Researcher: The target is a HypC/HybG/HupF family hydrogenase formation chaperone from a Hydrogenedentes bacterium: MCLAIPGKVIQIDESDPTLRMAKVQFAGVIKEISLALTPEVTEGMYVLVHAGMAINAVDEEEAERILEEFEEADMNMEIPPEEPSA

The starting binder is an antibody Fv: VH: EVQLQQSGPELEKPGASVKISCMASGYTFIGHYMNWVKQSNGKSLEWIGNIDPRPDKVRYNQKFKDKATLTVDKSSSTAYMQLKSLTSEDSAVYYCARTDQERLLSWVMDYWGQGTSVTVSS VL: DIVMTQSPATLSVTPGDRVSLSCRASQSIRRGLHWYQQKSHESPRLLIKYATESVIPSRFSGSGSGSDFTLSINSVEPEDVGVYYCQNNKISNNTFGSGTKLEIK

Structure prediction before any mutation:
């Protein structure tokens, strides 16, 4: 089981139907995340993110539980690297 | 800078409804939940509920579920709270307050509006 | 539901005193406790988040975890007069304490 970080999908770019990208909010930052593996995801949903990609959709209760487990374990959450400037 | 500007004071009669606005600026509106809080005559603060600015999800304190309705207008970055069937017990100052963005599912209220006084006369 | 209990209700102090304000949760909330200051005729202001994280470098510090929490003011100044509220961070229960009023003798 890999470590994945919950994020909230705030905007989805549908301009390329073969490569859906989303702006996903993490702890104080917004990153672009691929939705290629999660076609069911819509704006406002929570997703688990690993390596710049959403791997699962989760509900708010599960996302909260995961975040509380990270906080309780005093672990540094891996936040996706900042996107390169254009 | 982050600002939450609330609508002005309201004076209403029992049984009426009122809609309070909270206009947000200086941040990405859809990235933060908006909370509403009641304060009666300097008494403790009561959380009414919050709303995700994408208006698919609202949470209410059960005490206020049948009293308050929370909505947003994303195009104007404005949150609204409607209070219905007003009674004298609804007389209070009402605040909007955004969550901070540091952690997901945080209910910390880092910026507050100036408050809106609602007075329900007998 | 979680009940937040603050004590004392009123605390009268002399400028320069080190003071402590107590907040207790009826069940464990881990570190999910926040502190606010409200001065007369003002909106509440966030001071401490998640029990210990100071928002502004200041004379205020927070401590505790689980169910017992403390807000400490290192050296009270007259501008610190106001009411201090604690708040729990449970997703289904956002609950404020009744407040501690800080006043100068």
């Amino acid at each position: 089981m890999c470590l994945a970080i919950p994020g909230k999908v705030i905007q989805i770019d549908e301009s390329d139907p073969t490569l859906r990208m989303a702006k996903v909010q993490f702890a104080g930052v917004i990153k672009e995340i691929s939705l290629a593996l999660t076609p069911e995801v819509t704006e406002g949903m929570y997703v688990l993110v690993h390596a710049g990609m959403a791997i699962n959709a989760v509900d708010e209760e599960e996302a909260e539980r995961i975040l509380e487990e990270f906080e309780e374990a005093d672990m540094n959450m891996e936040i996706p690297p900042e996107e390169p400037s254009a | 800078e982050v600002q939450l500007q609330q609508s002005g004071p309201e004076l209403e009669k029992p049984g009426a409804s009122v809609k309070i606005s909270c206009m947000a600026s200086g941040y990405t509106f859809i990235g933060h939940y908006m909370n509403w809080v009641k304060q009666s005559n300097g008494k403790s603060l009561e959380w009414i509920g919050n709303i995700d600015p994408r208006p698919d999800k609202v949470r209410y304190n059960q005490k206020f579920k049948d009293k308050a309705t929370l909505t947003v207008d994303k195009s104007s970055s404005t949150a609204y709270m409607q209070l219905k069937s007003l009674t004298s017990e609804d007389s209070a100052v009402y605040y909007c307050a955004r969550t901070d963005q540091e952690r997901l599912l945080s209910w910390v209220m880092d910026y507050w509006g100036q408050g809106t006084s609602v007075t329900v006369s007998s | 539901d979680i009940v937040m209990t603050q004590s004392p209700a009123t605390l009268s102090v002399t400028p320069g005193d080190r003071v402590s304000l107590s907040c207790r949760a009826s069940q464990s909330i881990r570190r999910g406790l926040h502190w606010y200051q409200q001065k007369s005729h003002e909106s509440p202001r966030l001071l401490i988040k998640y029990a210990t994280e100071s928002v502004i470098p200041s004379r205020f510090s927070g401590s505790g975890s689980g169910s017992d929490f403390t807000l400490s003011i290192n050296s009270v100044e007259p501008e610190d007069v106001g009411v201090y509220y604690c708040q729990n961070n449970k997703i289904s229960n956002n609950t404020f304490g009744s407040g501690t009023k800080l006043e100068i003798k």

Where do they meet?

Modeller: The site combines strands and loops around Lys8, Glu43 and Tyr46 with an acidic helical stretch running from Glu60. Target residues have no prefix, while H: and L: mark the binder's heavy and light chains, each numbered sequentially. All structures and effects on binding here are computed, not measured.

Researcher: What does L:isoleucine 91 to leucine do?

Modeller: It ranks about level with the start, which remains the baseline, our best design so far. Neither side chain makes steady contact with the target.

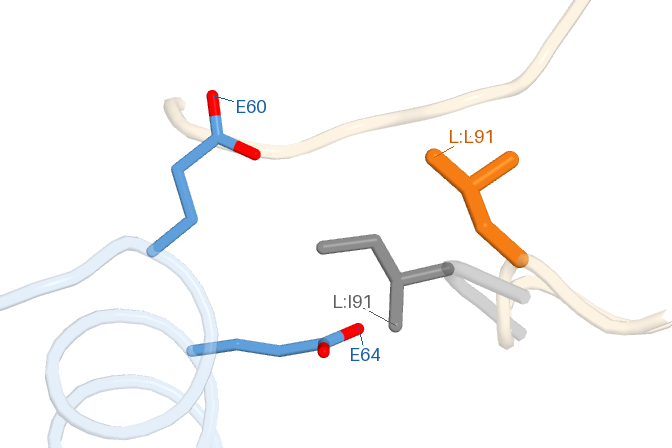
L:isoleucine 91 to leucine near Glu60 and Glu64, with the old side chain gray, the new one orange and target residues blue. Each close-up shows one of several predicted models, with close polar atoms joined by dashes; the text counts only contacts that most of the models share.

Researcher: And H:tyrosine 33 to lysine?

Modeller: The design is predicted to bind more tightly and becomes the baseline. Tyrosine hydrogen-bonds to Tyr46 and Glu60, whereas lysine forms a salt bridge with Glu60, so a positive charge probably suits this acidic spot. Elsewhere, L:Lys90 gains a salt bridge to Glu64, and H:Leu104 trades Gln25 for Tyr46.

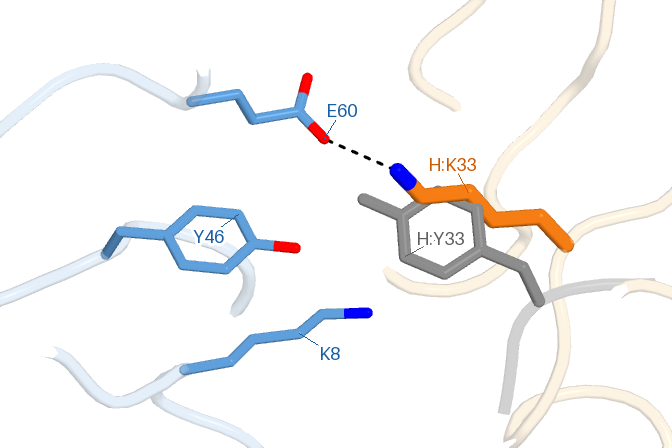
H:tyrosine 33 to lysine, with Lys8, Tyr46 and Glu60.

Researcher: How does H:glutamine 101 to threonine fare?

Modeller: Predicted binding is essentially unchanged, so glutamine stays. Glutamine only grazes Gly28 and threonine only grazes Gln25, which suggests little is at stake.

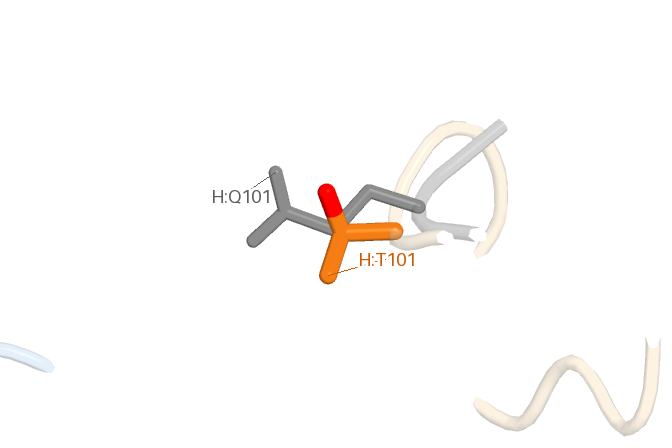
H:glutamine 101 to threonine, with no target residue near enough to draw.

Researcher: What about H:arginine 54 to tyrosine?

Modeller: It ranks lower and is dropped. Arginine rests against Ile10 and has a backbone hydrogen bond to Lys8. The tyrosine variant cannot be placed reliably on the target, so its contacts offer no explanation.

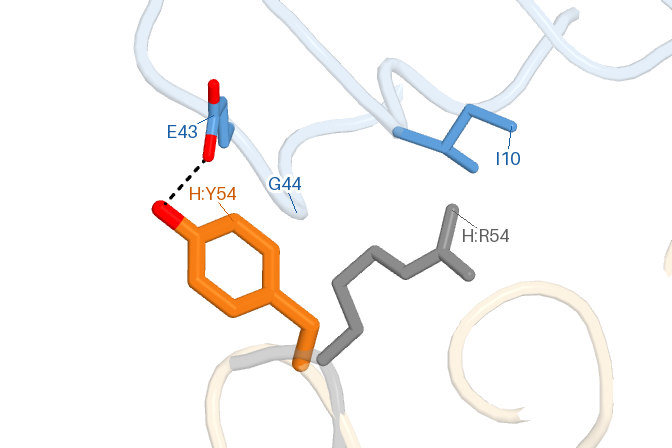
H:arginine 54 to tyrosine, with Ile10, Glu43 and Gly44.

Researcher: And H:arginine 54 to leucine?

Modeller: The modelled interface improves, and leucine is carried forward. It keeps the Lys8 backbone bond and the Ile10 contact while also settling against Glu43 and Gly44. A medium-sized nonpolar side chain seems to fit this patch. Meanwhile, the salt bridge to Glu64 passes from L:Lys90 to H:Arg59.

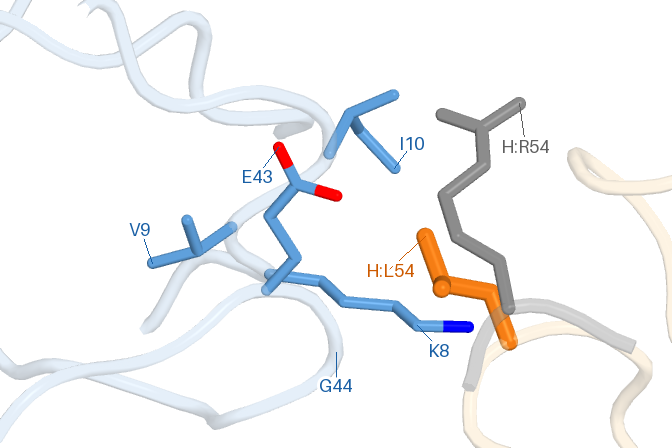
H:arginine 54 to leucine, with Lys8, Ile10, Glu43 and Gly44.

Researcher: What happens with H:lysine 57 to arginine, H:arginine 103 to alanine and L:arginine 30 to phenylalanine together?

Modeller: The ranking hardly moves, and none is kept. Salt bridges to Glu60, Glu71 and Glu72 go. In exchange, L:Phe30 lies against Glu72 and Met75, and H:Arg57 meets Tyr46 and hydrogen-bonds to the Gly44 backbone, though close to the similarly charged Lys8. Gains and losses may cancel.

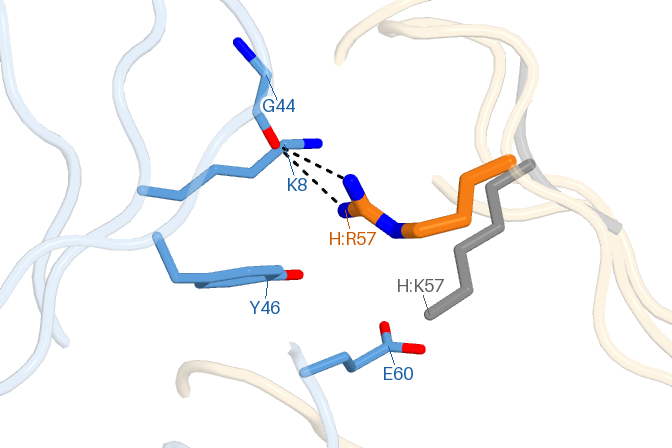
H:lysine 57 to arginine, with Lys8, Gly44, Tyr46 and Glu60.

Researcher: And H:arginine 59 to asparagine, H:arginine 103 to asparagine and H:leucine 105 to tryptophan?

Modeller: That design is predicted to bind far worse, so the baseline stands. The arginines pair with Glu60, Glu64 and Glu71, and the leucine nestles among Tyr46, Glu60, Ala63 and Glu64. The variant has no dependable placement, so lost charge and crowding by tryptophan are only guesses.

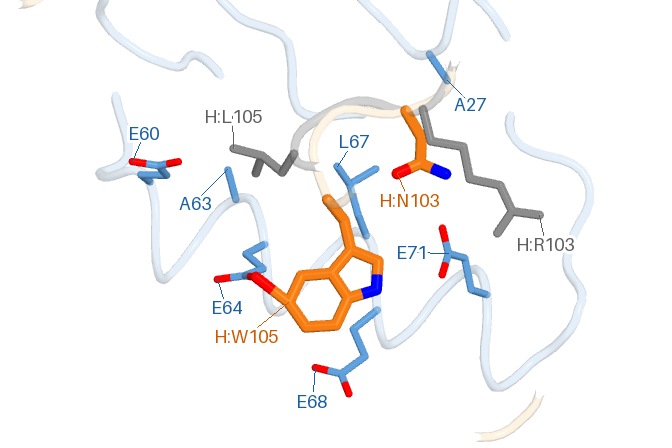
H:leucine 105 to tryptophan and H:arginine 103 to asparagine, with Ala27, Glu60, Glu64, Leu67 and Glu71.

Researcher: What does L:asparagine 89 to aspartate do?

Modeller: The modelled interface is about as good as before, and the baseline stays. Neither residue engages the target consistently.

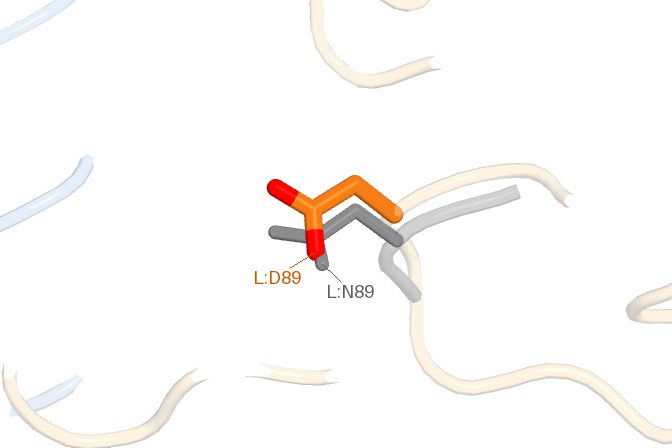
L:asparagine 89 to aspartate, with no target residue near enough to draw.

Researcher: How about H:glycine 31 to leucine, L:glutamate 53 to glutamine and L:isoleucine 91 to leucine?

Modeller: This trial ranks higher, and all three enter the baseline. None of the old residues has a steady contact. Now H:Leu31 reaches Ile10 and Ile30, and L:Leu91 leans on Glu64, while L:Gln53 stays out of contact. Covering the target's isoleucines plausibly helps, as might shedding a negative charge, but no change is isolated here.

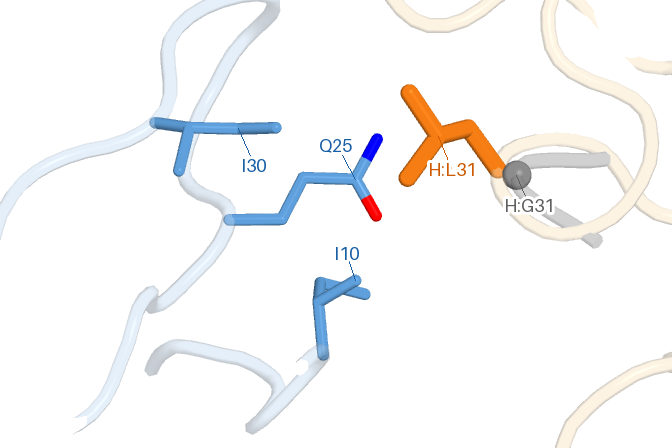
H:glycine 31 to leucine, with Ile10, Gln25 and Ile30.

Researcher: And H:leucine 54 to lysine?

Modeller: It is predicted to bind more weakly, so leucine remains. Lysine gains a salt bridge to Glu43 and a hydrogen bond to the Ile10 backbone, but gives up leucine's packing against Ile10 and Gly44. Nonpolar fit apparently outweighs the added polar bonds.

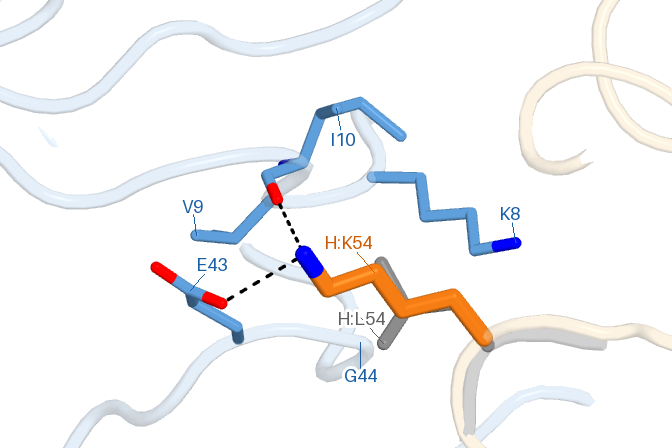
H:leucine 54 to lysine, with Lys8, Ile10, Glu43 and Gly44.

Researcher: What about H:leucine 105 to alanine?

Modeller: The modelled interface deteriorates, and the change is discarded. Leucine fits against Tyr46, Glu60, Ala63 and Glu64, while alanine merely brushes Glu64 and Leu67. Its methyl group probably leaves the space between strand and helix underfilled.

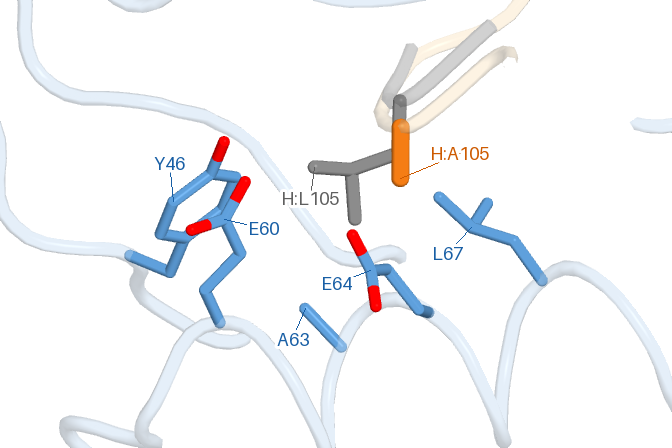
H:leucine 105 to alanine, with Tyr46, Glu60, Ala63, Glu64 and Leu67.

Researcher: And H:leucine 54 to valine, H:lysine 57 to leucine and H:leucine 105 to phenylalanine?

Modeller: The combination ranks lower and is set aside. The shorter H:Val54 loses Ile10 and Gly44, and H:Leu57 cannot make lysine's salt bridges to Glu60 and Glu61. H:Phe105 keeps leucine's partners and adds Leu67, so the cost may lie with the other two, though this trial cannot separate them.

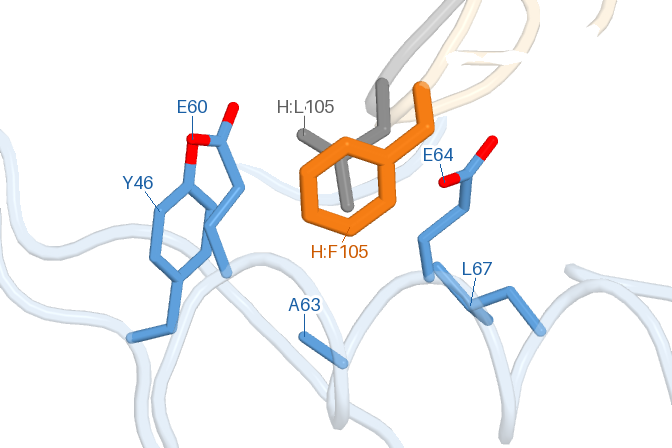
H:leucine 105 to phenylalanine, with Tyr46, Glu60, Ala63, Glu64 and Leu67.

Researcher: What comes of H:glutamine 101 to threonine, H:tryptophan 107 to glutamine, L:arginine 30 to leucine and L:asparagine 89 to aspartate?

Modeller: The design is predicted to bind better, and all four are carried forward. Where L:Arg30 rests only on Glu72, leucine lies along Glu68, Glu71, Glu72 and Met75. Its neighbour L:Arg31 gains a backbone hydrogen bond to Glu71 and contact with Met75. H:Thr101 preserves a backbone bond with Gly28, H:Gln107 loses tryptophan's faint touch on Glu64, and L:Asp89 acquires one.

Glutamates have nonpolar stems, so leucine can suit even an acidic helix. That is a plausible source of the gain, since the threonine and aspartate are each neutral alone on earlier baselines, but the credit belongs to the group.

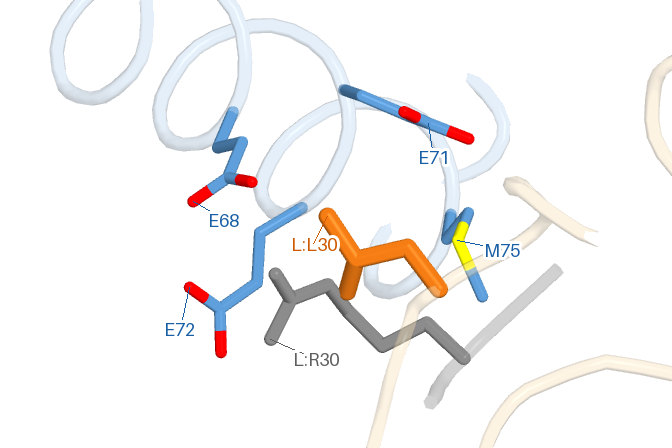
L:arginine 30 to leucine, with Glu68, Glu71, Glu72 and Met75.

Researcher: How about H:proline 55 to phenylalanine, H:arginine 103 to serine and L:leucine 30 to methionine?

Modeller: They rank far lower, leaving the baseline in place. H:Phe55 adds Lys8 and Glu43 to proline's Gly44 contact, but H:Leu54 loses its backbone bond to Lys8. H:Ser103 forfeits the Glu71 salt bridge, L:Met30 lets go of Glu71 and Met75, and L:Arg31 loses its bond to Glu71. The grip seems to loosen at both ends of the site.

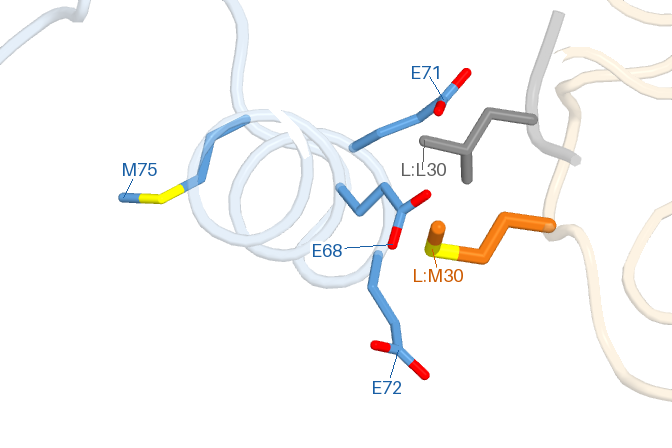
L:leucine 30 to methionine, with Glu68, Glu71, Glu72 and Met75.

Researcher: And L:arginine 31 to proline, L:aspartate 89 to phenylalanine and L:serine 92 to tyrosine?

Modeller: Weaker binding is predicted, and none is adopted. Proline only skims Glu71, losing arginine's backbone bond there and its Met75 contact, while L:Leu30 loses Glu68. Proline's lack of a backbone amide hydrogen may contribute. The rings add little: L:Phe89 finds no steady partner, and L:Tyr92, like serine, just brushes Glu61.

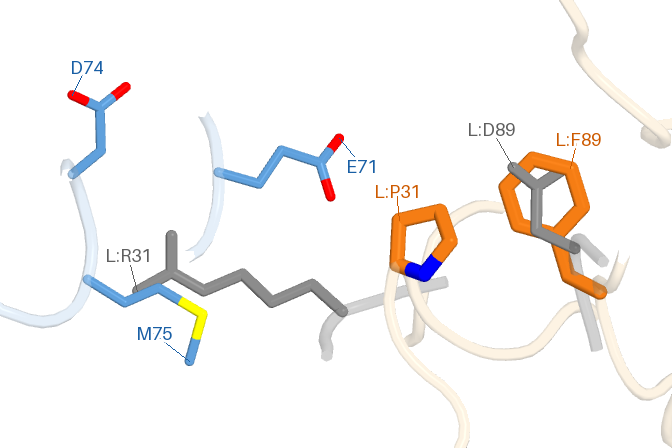
L:arginine 31 to proline and L:aspartate 89 to phenylalanine, with Glu71, Asp74 and Met75.

Researcher: What does H:aspartate 52 to serine do?

Modeller: The modelled interface deteriorates sharply, so aspartate stays. It forms a salt bridge with Lys8, despite sitting near the negative Glu60, whereas serine holds no steady contact. The binder shifts, with H:Leu54 losing Gly44 and L:Leu30 losing Glu68 and Glu72. This suggests the bridge positions the whole Fv.

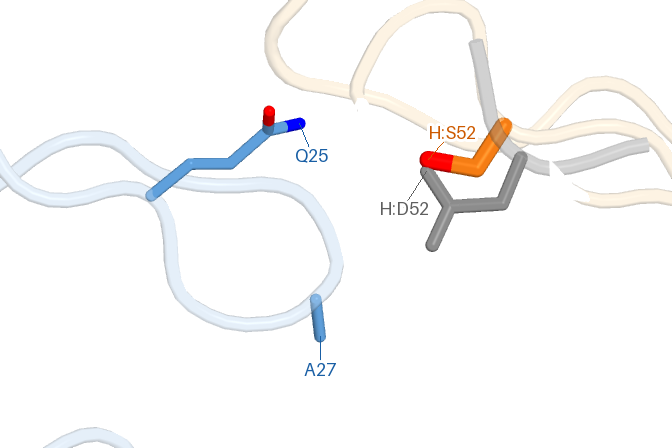
H:aspartate 52 to serine, with Gln25 and Ala27 and the old binder overlaid on the new pose.

Researcher: And H:leucine 54 to tyrosine, H:leucine 104 to tyrosine, L:glycine 32 to histidine and L:aspartate 89 to arginine?

Modeller: This set is predicted to bind far more weakly and is dropped. The binder shifts, and H:Tyr104 exchanges leucine's Pro6, Gly7 and Tyr46 contacts for Ile5, Phe26, Ala27 and Ile79, keeping Leu67. H:Tyr54 hydrogen-bonds to Glu43 but loses Ile10, L:His32 reaches Glu71 and Met75, and L:Arg89 grazes Glu71. The H:Lys33 bridge to Glu60 breaks. The combined bulk may force a poorer fit despite the new contacts.

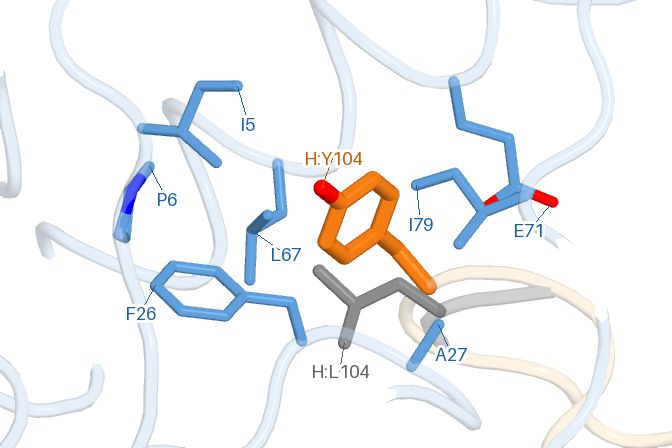
H:leucine 104 to tyrosine, with Ile5, Phe26, Ala27, Leu67 and Ile79 and the old binder overlaid on the new pose.

Researcher: What about L:leucine 30 to isoleucine?

Modeller: It ranks about the same, so leucine is retained. Isoleucine still lies along Glu68, Glu71 and Glu72, though it misses Met75 and L:Arg31 loses its backbone bond to Glu71. Those contacts therefore seem dispensable on their own.

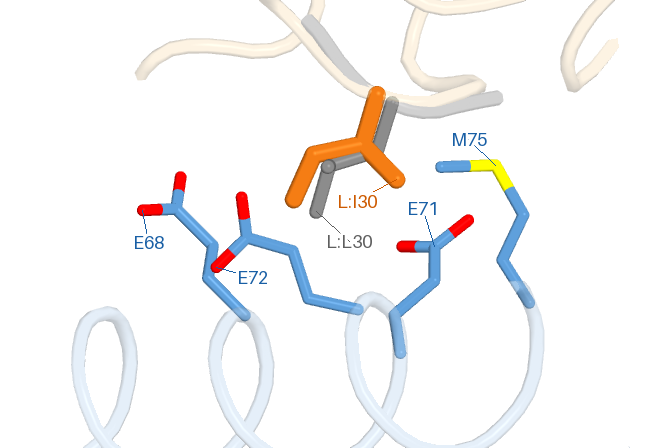
L:leucine 30 to isoleucine, with Glu68, Glu71, Glu72 and Met75.

Researcher: Which design is best overall?

Modeller: The current baseline, which ranks far higher than the start and has a confidently predicted interface: VH: EVQLQQSGPELEKPGASVKISCMASGYTFILHKMNWVKQSNGKSLEWIGNIDPLPDKVRYNQKFKDKATLTVDKSSSTAYMQLKSLTSEDSAVYYCARTDTERLLSQVMDYWGQGTSVTVSS VL: DIVMTQSPATLSVTPGDRVSLSCRASQSILRGLHWYQQKSHESPRLLIKYATQSVIPSRFSGSGSGSDFTLSINSVEPEDVGVYYCQNDKLSNNTFGSGTKLEIK

It carries H:Leu31, H:Lys33, H:Leu54, H:Thr101, H:Gln107, L:Leu30, L:Gln53, L:Asp89 and L:Leu91.

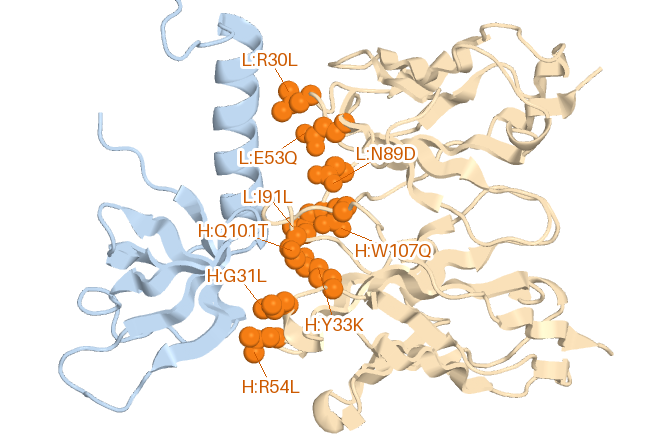
The whole final complex, with the target pale blue, the binder pale orange and side chains that differ from the start as orange spheres.

Researcher: So what does this target want from a binder?

Modeller: The predictions favor matched charges around a leucine-rich interface. H:Asp52 pairs with Lys8, while positive H:Lys33, H:Lys57, H:Arg59 and H:Arg103 meet the helix glutamates. Medium-sized nonpolar side chains do the packing: H:Leu54 and H:Leu31 at Ile10, H:Leu104 and H:Leu105 between Tyr46 and the helix, and L:Leu91 and L:Leu30 along the glutamates, with isoleucine comparable at the latter. Single changes best support H:Lys33, H:Asp52, H:Leu54 and H:Leu105; the rest depend on contacts and grouped trials.

The predictions argue against removing the charge of H:Asp52, shrinking H:Leu105, or replacing H:Leu54 with tyrosine or a long positive side chain. Less certainly, they disfavor combinations that add bulky rings while sacrificing salt bridges or backbone hydrogen bonds.